Biochemist: Which surface does this 94-residue minibinder cover on the PilZ domain of aq_1211, an uncharacterized protein from Aquifex aeolicus?

The target is: EKRQHVRVQPDKPIPVYIKEKDTVGSILDISVGGIGVFLKEKVVEPEEVVTLEFELEGEEIKTKGECRYTIPYRAGYRAGFKFVDLSTRYENIIGRYVM

The starting binder is: NEGAIEFFNLLTEIDDDEFEFSEDELNDLNNILKDPEVLEDLGKSLPGLSKKALRRTAKILEEVIKFAEKEYPGEKKAIATRKEIRDEALRLAQ

Predicted starting complex, target first:
């Protein structure tokens, strides 16, 4: 089984809402395994599990993600999230997007 | 640095502390982790990692060190730098 999934950089940043932090970030890249997110403020720490809400090609996705890192990046931060308990429906939507 | 981001994306996708890499994966990691700019960025990022991520970083570096010492023993500077970063990650994870 392949450890890393194909990652795609959206042509335009996709906004992602982090419910527990009431904060909107920008998706920098996406795979079926997770997303890299740009945040202006350091609002999430590693190992925190948050609810991620974003839209792909008209489909709303609401799923949990575990922060695996938050590092300085450009004029803010880059946070890496691994999806937690991603539904098969959402996995298929993301899978078609990254193909 | 894109190579450093590639390493952090790997940290994103590892599910647990018990993982093994294929020869192809180790070769890819070796190519990423011999770039001095990647190693510098990784080292600077260590304080921003959780203790779990630090331990995973150290384990990944150890596997790549072993691979490089076996397959590319002439890459001495990159190997030495990886060892320094591994040791610092372990120190920070205490």
């Amino acid at each position: 089984e392949k450890r890393q999934h194909v990652r795609v950089q959206p042509d335009k940043p996709i906004p992602v809402y982090i419910k527990e932090k009431d904060t909107v970030g920008s998706i920098l890249d996406i795979s079926v395994g997770g997303i890299g997110v740009f945040l202006k403020e350091k609002v999430v720490e590693p190992e925190e599990v948050v609810t991620l809400e974003f839209e792909l090609e008209g489909e709303e996705i609401k799923t949990k993600g575990e922060c695996r890192y938050t590092i300085p990046y450009r004029a803010g931060y880059r946070a890496g999230f691994k999806f937690v308990d991603l539904s098969t429906r959402y996995e298929n939507i993301i899978g078609r997007y990254v193909m | 640095n894109e190579g450093a981001i590639e390493f952090f994306n790997l940290l994103t996708e590892i599910d647990d502390d018990e993982f093994e890499f294929s020869e192809d994966e180790l070769n890819d990691l070796n190519n990423i982790l011999k770039d001095p700019e990647v190693l510098e960025d990784l080292g600077k990022s260590l304080p921003g990692l959780s203790k779990k991520a630090l331990r995973r970083t150290a384990k990944i570096l150890e596997e790549v060190i072993k691979f490089a010492e076996k397959e590319y023993p002439g890459e001495k500077k990159a190997i030495a730098t990886r060892k320094e970063i591994r040791d610092e990650a372990l120190r920070l994870a205490q």

Structural biologist: It covers a face of beta strands and the neighbouring N-terminal segment. The target offers positive charges there, including R3, R7, R68, R78 and K82, beside a hydrophobic patch at Y69 and I71. Every structure and outcome we discuss is computed, not measured.

Biochemist: What does the swap D15->Q do in the binder?

Structural biologist: It is expected to reduce affinity. D15, in the loop after helix 1, forms a salt bridge with target K82. Neutral glutamine cannot replace that pairing, which may be why the binder has no reliable placement.

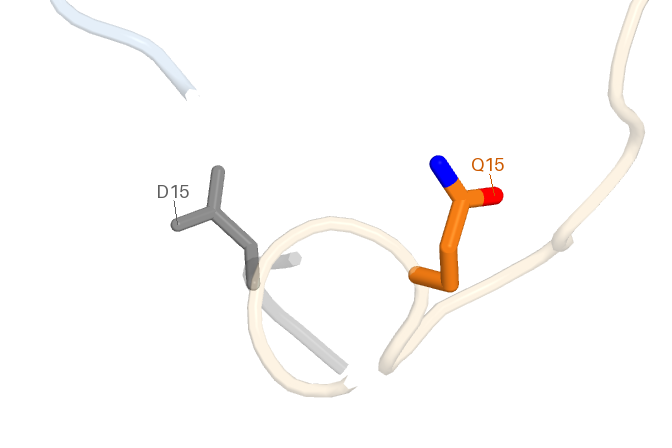
D15->Q, with the old binder overlaid on the new pose; close-ups show old side chains in gray, new ones in orange and any target residues in blue. Here and below, any dashes link polar atoms that lie close in one sampled model; the text goes by what most predictions agree on, which may be fewer bonds.

Biochemist: And I5->F/N9->D/E20->S/E23->D?

Structural biologist: This is a poorer predicted binder than the start. Originally, I5 rests against target Y73, N9 hydrogen-bonds to target Y69 and R78, and E20's backbone bonds to target R3, while E23 has no stable partner. The new arrangement is uncertain, and no single swap can be blamed.

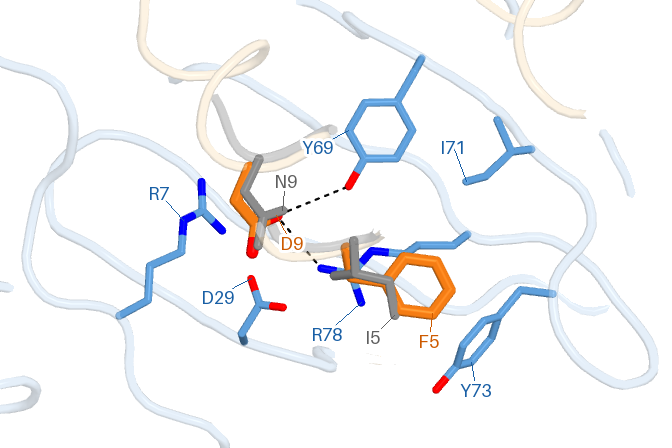
N9->D and I5->F, with target R7, D29, Y69, I71, Y73 and R78.

Biochemist: What about E13->D/G48->D?

Structural biologist: That pair is expected to enhance affinity greatly, and becomes the running best. The shorter D13 keeps the salt bridge to target R7 and the hydrogen bond to S31. In another loop, where G48 only grazes the target, D48 pairs with target K42, meets I71 and bonds backbone to backbone with T70. This plausibly adds a second anchor, though the swaps share the credit.

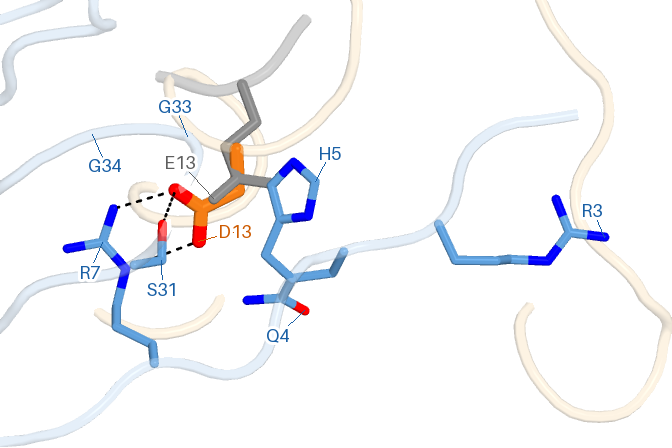
E13->D, with target Q4, H5, R7 and S31.

Biochemist: Building on that, A4->F/F8->L/L49->F/R56->I?

Structural biologist: It is expected to be a much weaker binder. In the running best, F8 and L49 lie against target Y69, while A4 and R56 make no lasting contact. The variant has no dependable pose to explain the decline.

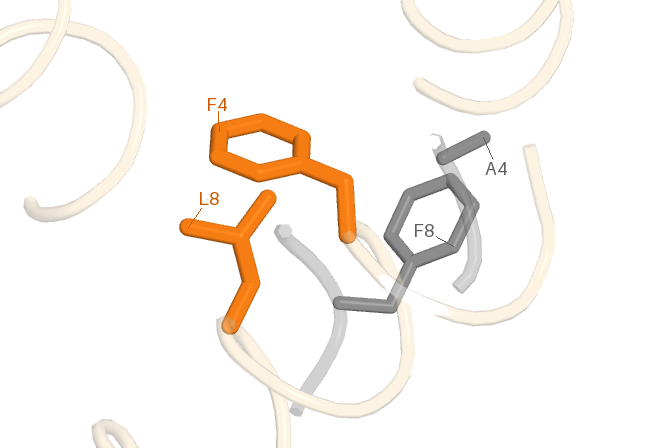
F8->L and A4->F, with the old binder overlaid on the new pose.

Biochemist: And A4->F/F8->L/N9->D/L49->F?

Structural biologist: This is a better predicted binder, and all four swaps carry forward. On helix 1, F4 reaches target I71, which position 8 gives up, while L8 and the loop's F49 cover target Y69. D9 turns a hydrogen bond to target R78 into salt bridges with both R7 and R78, despite the target's acidic D29 nearby. The contrast with the previous design points to adding D9, retaining R56, or both.

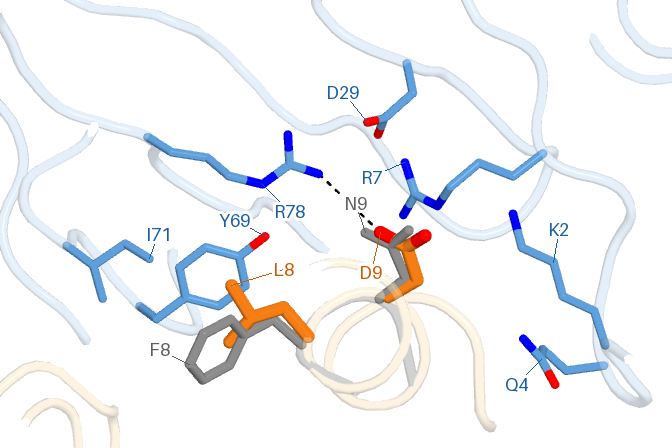
N9->D and F8->L, with target R7, D29, Y69, I71 and R78.

Biochemist: How does L8->Y/D15->Y/F19->D/E25->Y fare?

Structural biologist: It is expected to hurt badly. Beforehand, L8 touches target Y69, D15 skims target K82, and F19 and E25 engage target R3. Three bulky tyrosines may be hard to accommodate, but the new complex is too uncertain to tell.

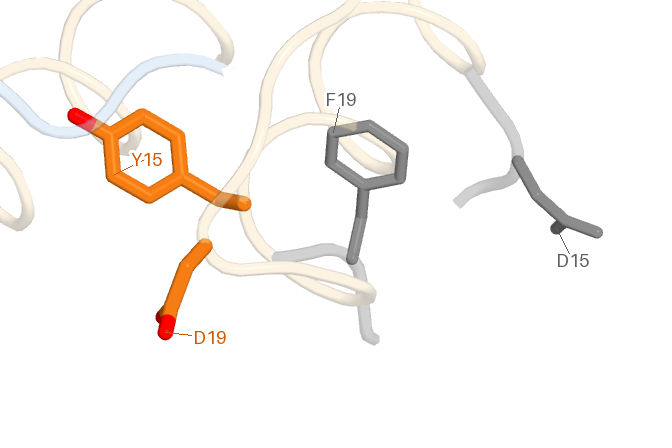
F19->D and D15->Y, with the old binder superimposed on the new pose.

Biochemist: What about L8->F/D13->E?

Structural biologist: That is a far poorer predicted binder. It enlarges the side chains facing target Y69 and R7, and leaves no trustworthy pose. Both residues fit in the starting design, so their effect probably depends on their neighbours.

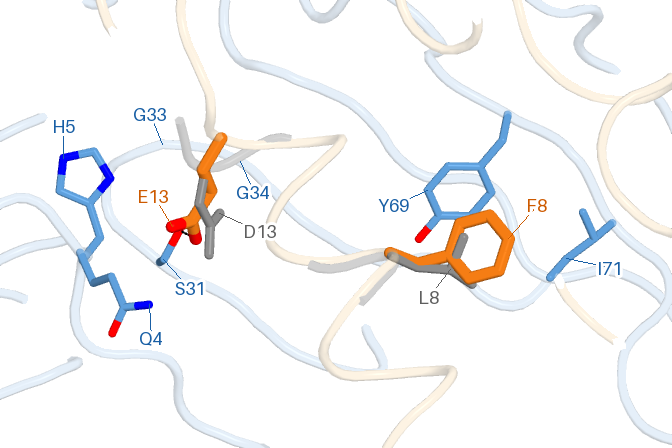
D13->E and L8->F, with target H5, S31, Y69 and I71.

Biochemist: And I14->D alone?

Structural biologist: It is expected to help slightly, giving a new running best. This loop position trades packing against target Q4 for a hydrogen bond to H5. A polar side chain may suit this polar stretch a little better.

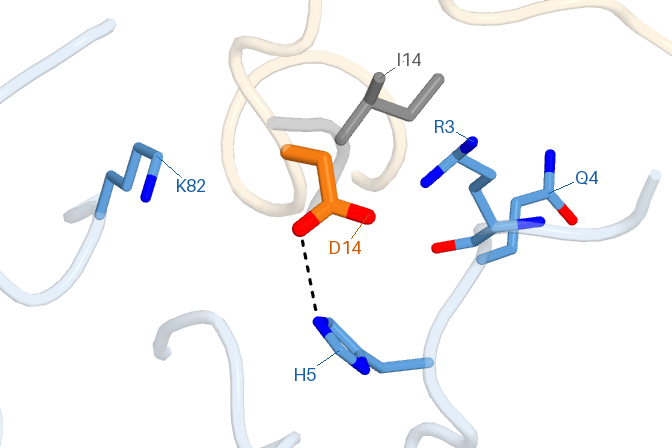
I14->D, with target R3, Q4, H5 and K82.

Biochemist: From there, T12->V/D14->P?

Structural biologist: Predicted affinity is about the same, so neither is kept. At the end of helix 1, valine lacks threonine's hydroxyl and loses the bond to target R7, but still sits against G80 and F81. P14 exchanges the bond to target H5 for packing and a backbone bond to R3. Gains and losses may cancel.

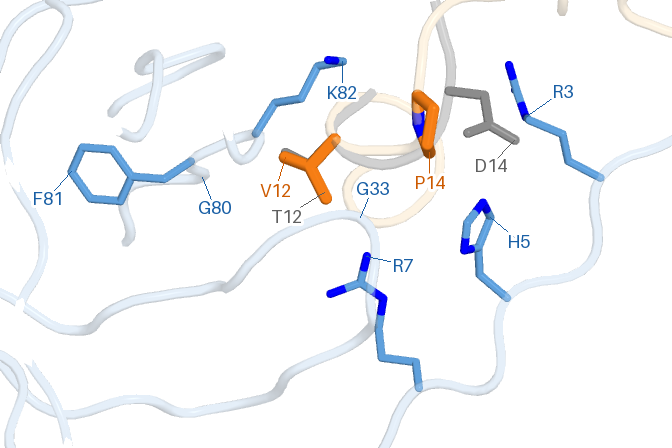
T12->V and D14->P, with target R3, H5, R7, G80 and F81.

Biochemist: What does D9->Y/L11->W do?

Structural biologist: It is expected to reduce affinity sharply. Tyrosine removes the charge that pairs with target R7 and R78, and tryptophan adds bulk where L11's backbone bonds to target R68. Either could explain why the binder finds no clear position.

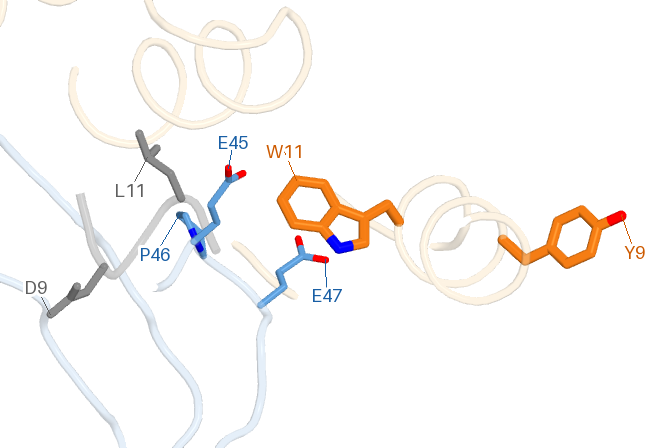
L11->W and D9->Y, with the old binder overlaid on the new pose and target E45, P46 and E47.

Biochemist: And T12->V by itself?

Structural biologist: Expected binding is essentially unchanged, and T12 stays. Valine nestles against target G34, G80 and K82. Binder positions 12 and 13 lose their polar links to target R7, while D17, F19 and E20 gain links to target R3, perhaps compensating.

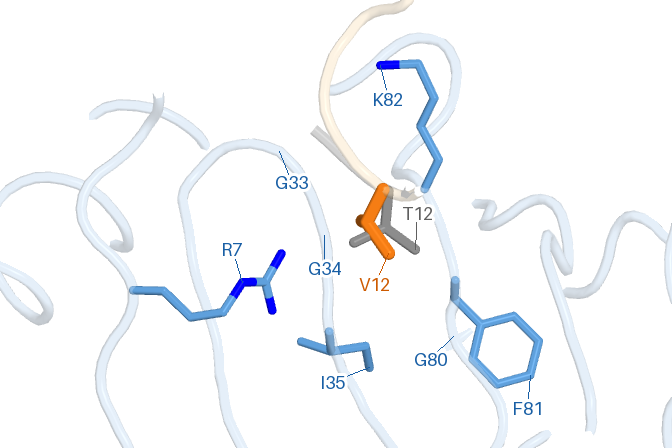
T12->V, with target R7, G34, G80 and K82.

Biochemist: How about S50->R?

Structural biologist: This is expected to be a far weaker binder. The small loop serine tucks against target P46, E47 and R68, hydrogen-bonding to R68's backbone through both its side chain and its own backbone. Arginine holds no consistent contact and the binder shifts, suggesting that it is too large.

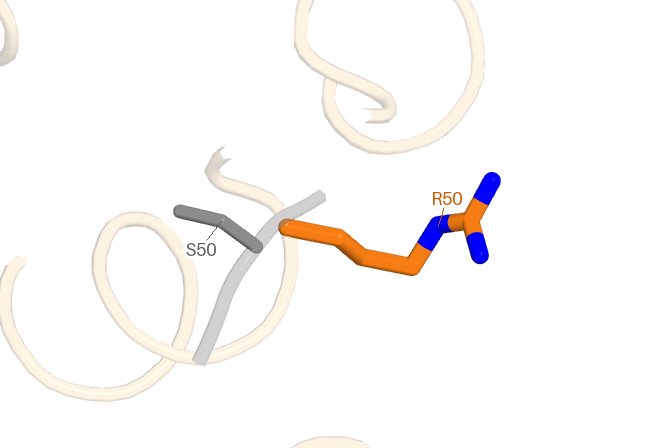
S50->R, with the old binder laid over the new pose.

Biochemist: And D16->E?

Structural biologist: It is a comparable predicted binder and is not adopted. Neither acid engages the target steadily from this loop position, so the extra length probably matters little, although nearby contacts rearrange.

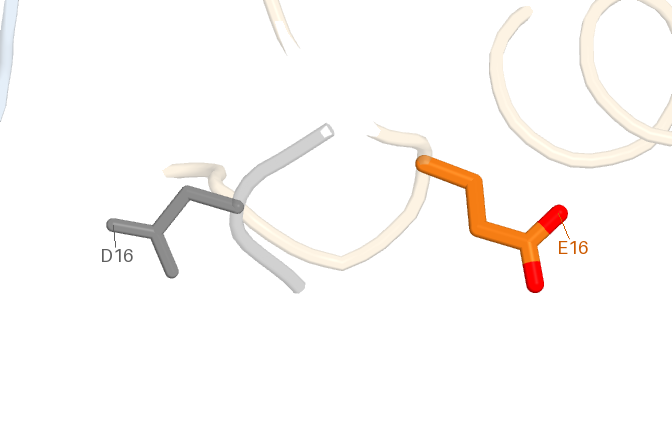
D16->E, with the old binder overlaid on the new pose.

Biochemist: What of I5->Y/D13->E/D14->Y/D48->S?

Structural biologist: Together they are expected neither to help nor to hurt, so the running best stands. Y5 adds contact with target Y73, E13 retains the links to target R7 and S31, and Y14 spreads across target K2, R3 and H5. S48 loses the salt bridge to target K42 but keeps the backbone bond to T70. The added packing may offset the lost charge.

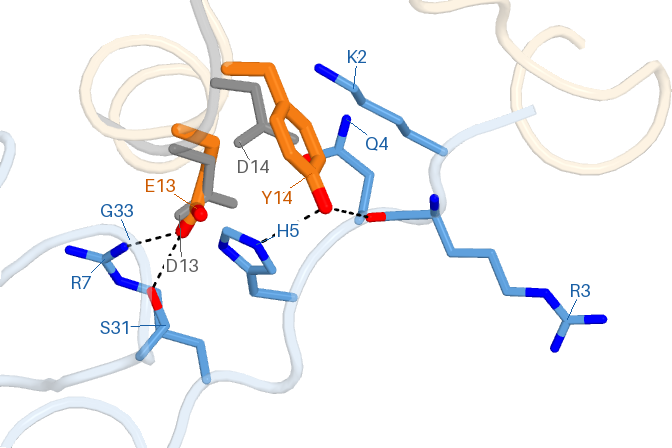
D13->E and D14->Y, with target K2, R3, H5, R7 and S31.

Biochemist: And S50->Q?

Structural biologist: It is expected to hurt greatly. Serine's close fit against target R68 gives way to an unresolved placement. Since glutamine is neutral, size or the missing hydroxyl explains both swaps here better than charge does.

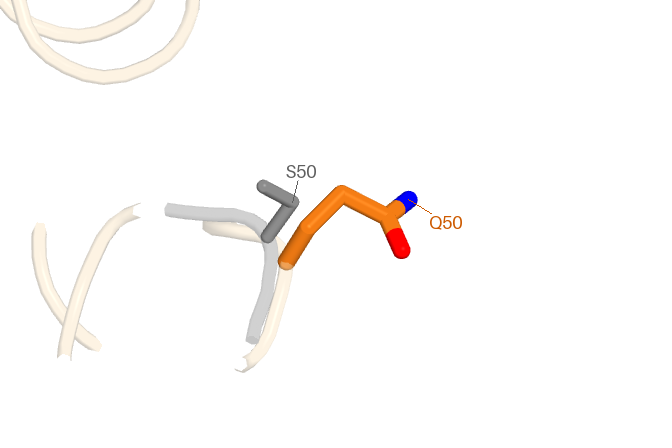
S50->Q, with the old binder superimposed on the new pose.

Biochemist: What about F19->V/D48->N?

Structural biologist: Predicted affinity hardly moves, and neither swap is kept. V19 only brushes target R3, where phenylalanine packs. N48 gives up the salt bridge to target K42 but touches I71 and preserves the backbone bond to T70, again suggesting that this charge is dispensable.

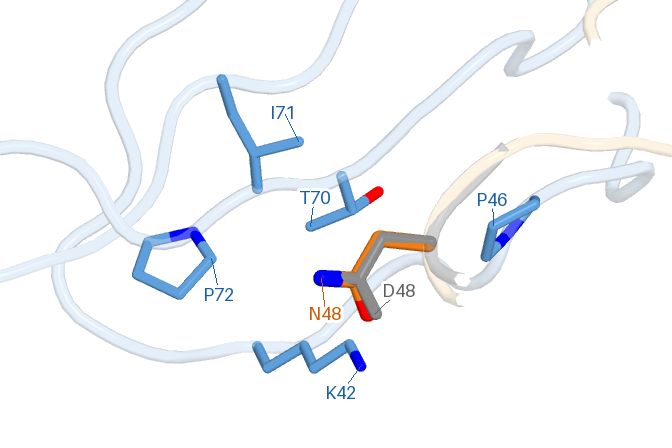
D48->N, with target K42, P46, T70, I71 and P72.

Biochemist: Which design ranks highest overall?

Structural biologist: The one carrying A4->F/F8->L/N9->D/E13->D/I14->D/G48->D/L49->F, a far better predicted binder than the start, with a confidently modelled interface.

Its sequence is: NEGFIEFLDLLTDDDDDEFEFSEDELNDLNNILKDPEVLEDLGKSLPDFSKKALRRTAKILEEVIKFAEKEYPGEKKAIATRKEIRDEALRLAQ

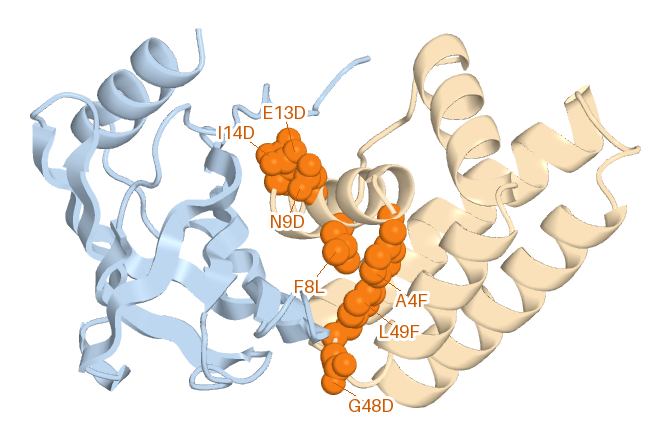
The whole final complex, with the target pale blue, the binder pale orange and side chains that differ from the start as orange spheres.

Biochemist: So what does this target want from a binder?

Structural biologist: The predictions favor acids facing its basic residues: binder D9 against target R7 and R78, an acid at 13 against target R7 and S31, and D15 beside target R68 and K82. They also favor hydrophobic cover for target Y69 and I71, here from F4, L8 and F49, although those swaps are only assessed in groups. The other anchoring loop does best with a small serine at 50 against target R68, alongside a backbone bond from 48 to target T70, which aspartate, serine and asparagine all supply.

Binder positions 12, 14 and 16 tolerate some variation. The predictions argue against long side chains at 50, removing the charge at 15, and combinations that put bulky aromatics at 8, 9 or 11 in this version of helix 1.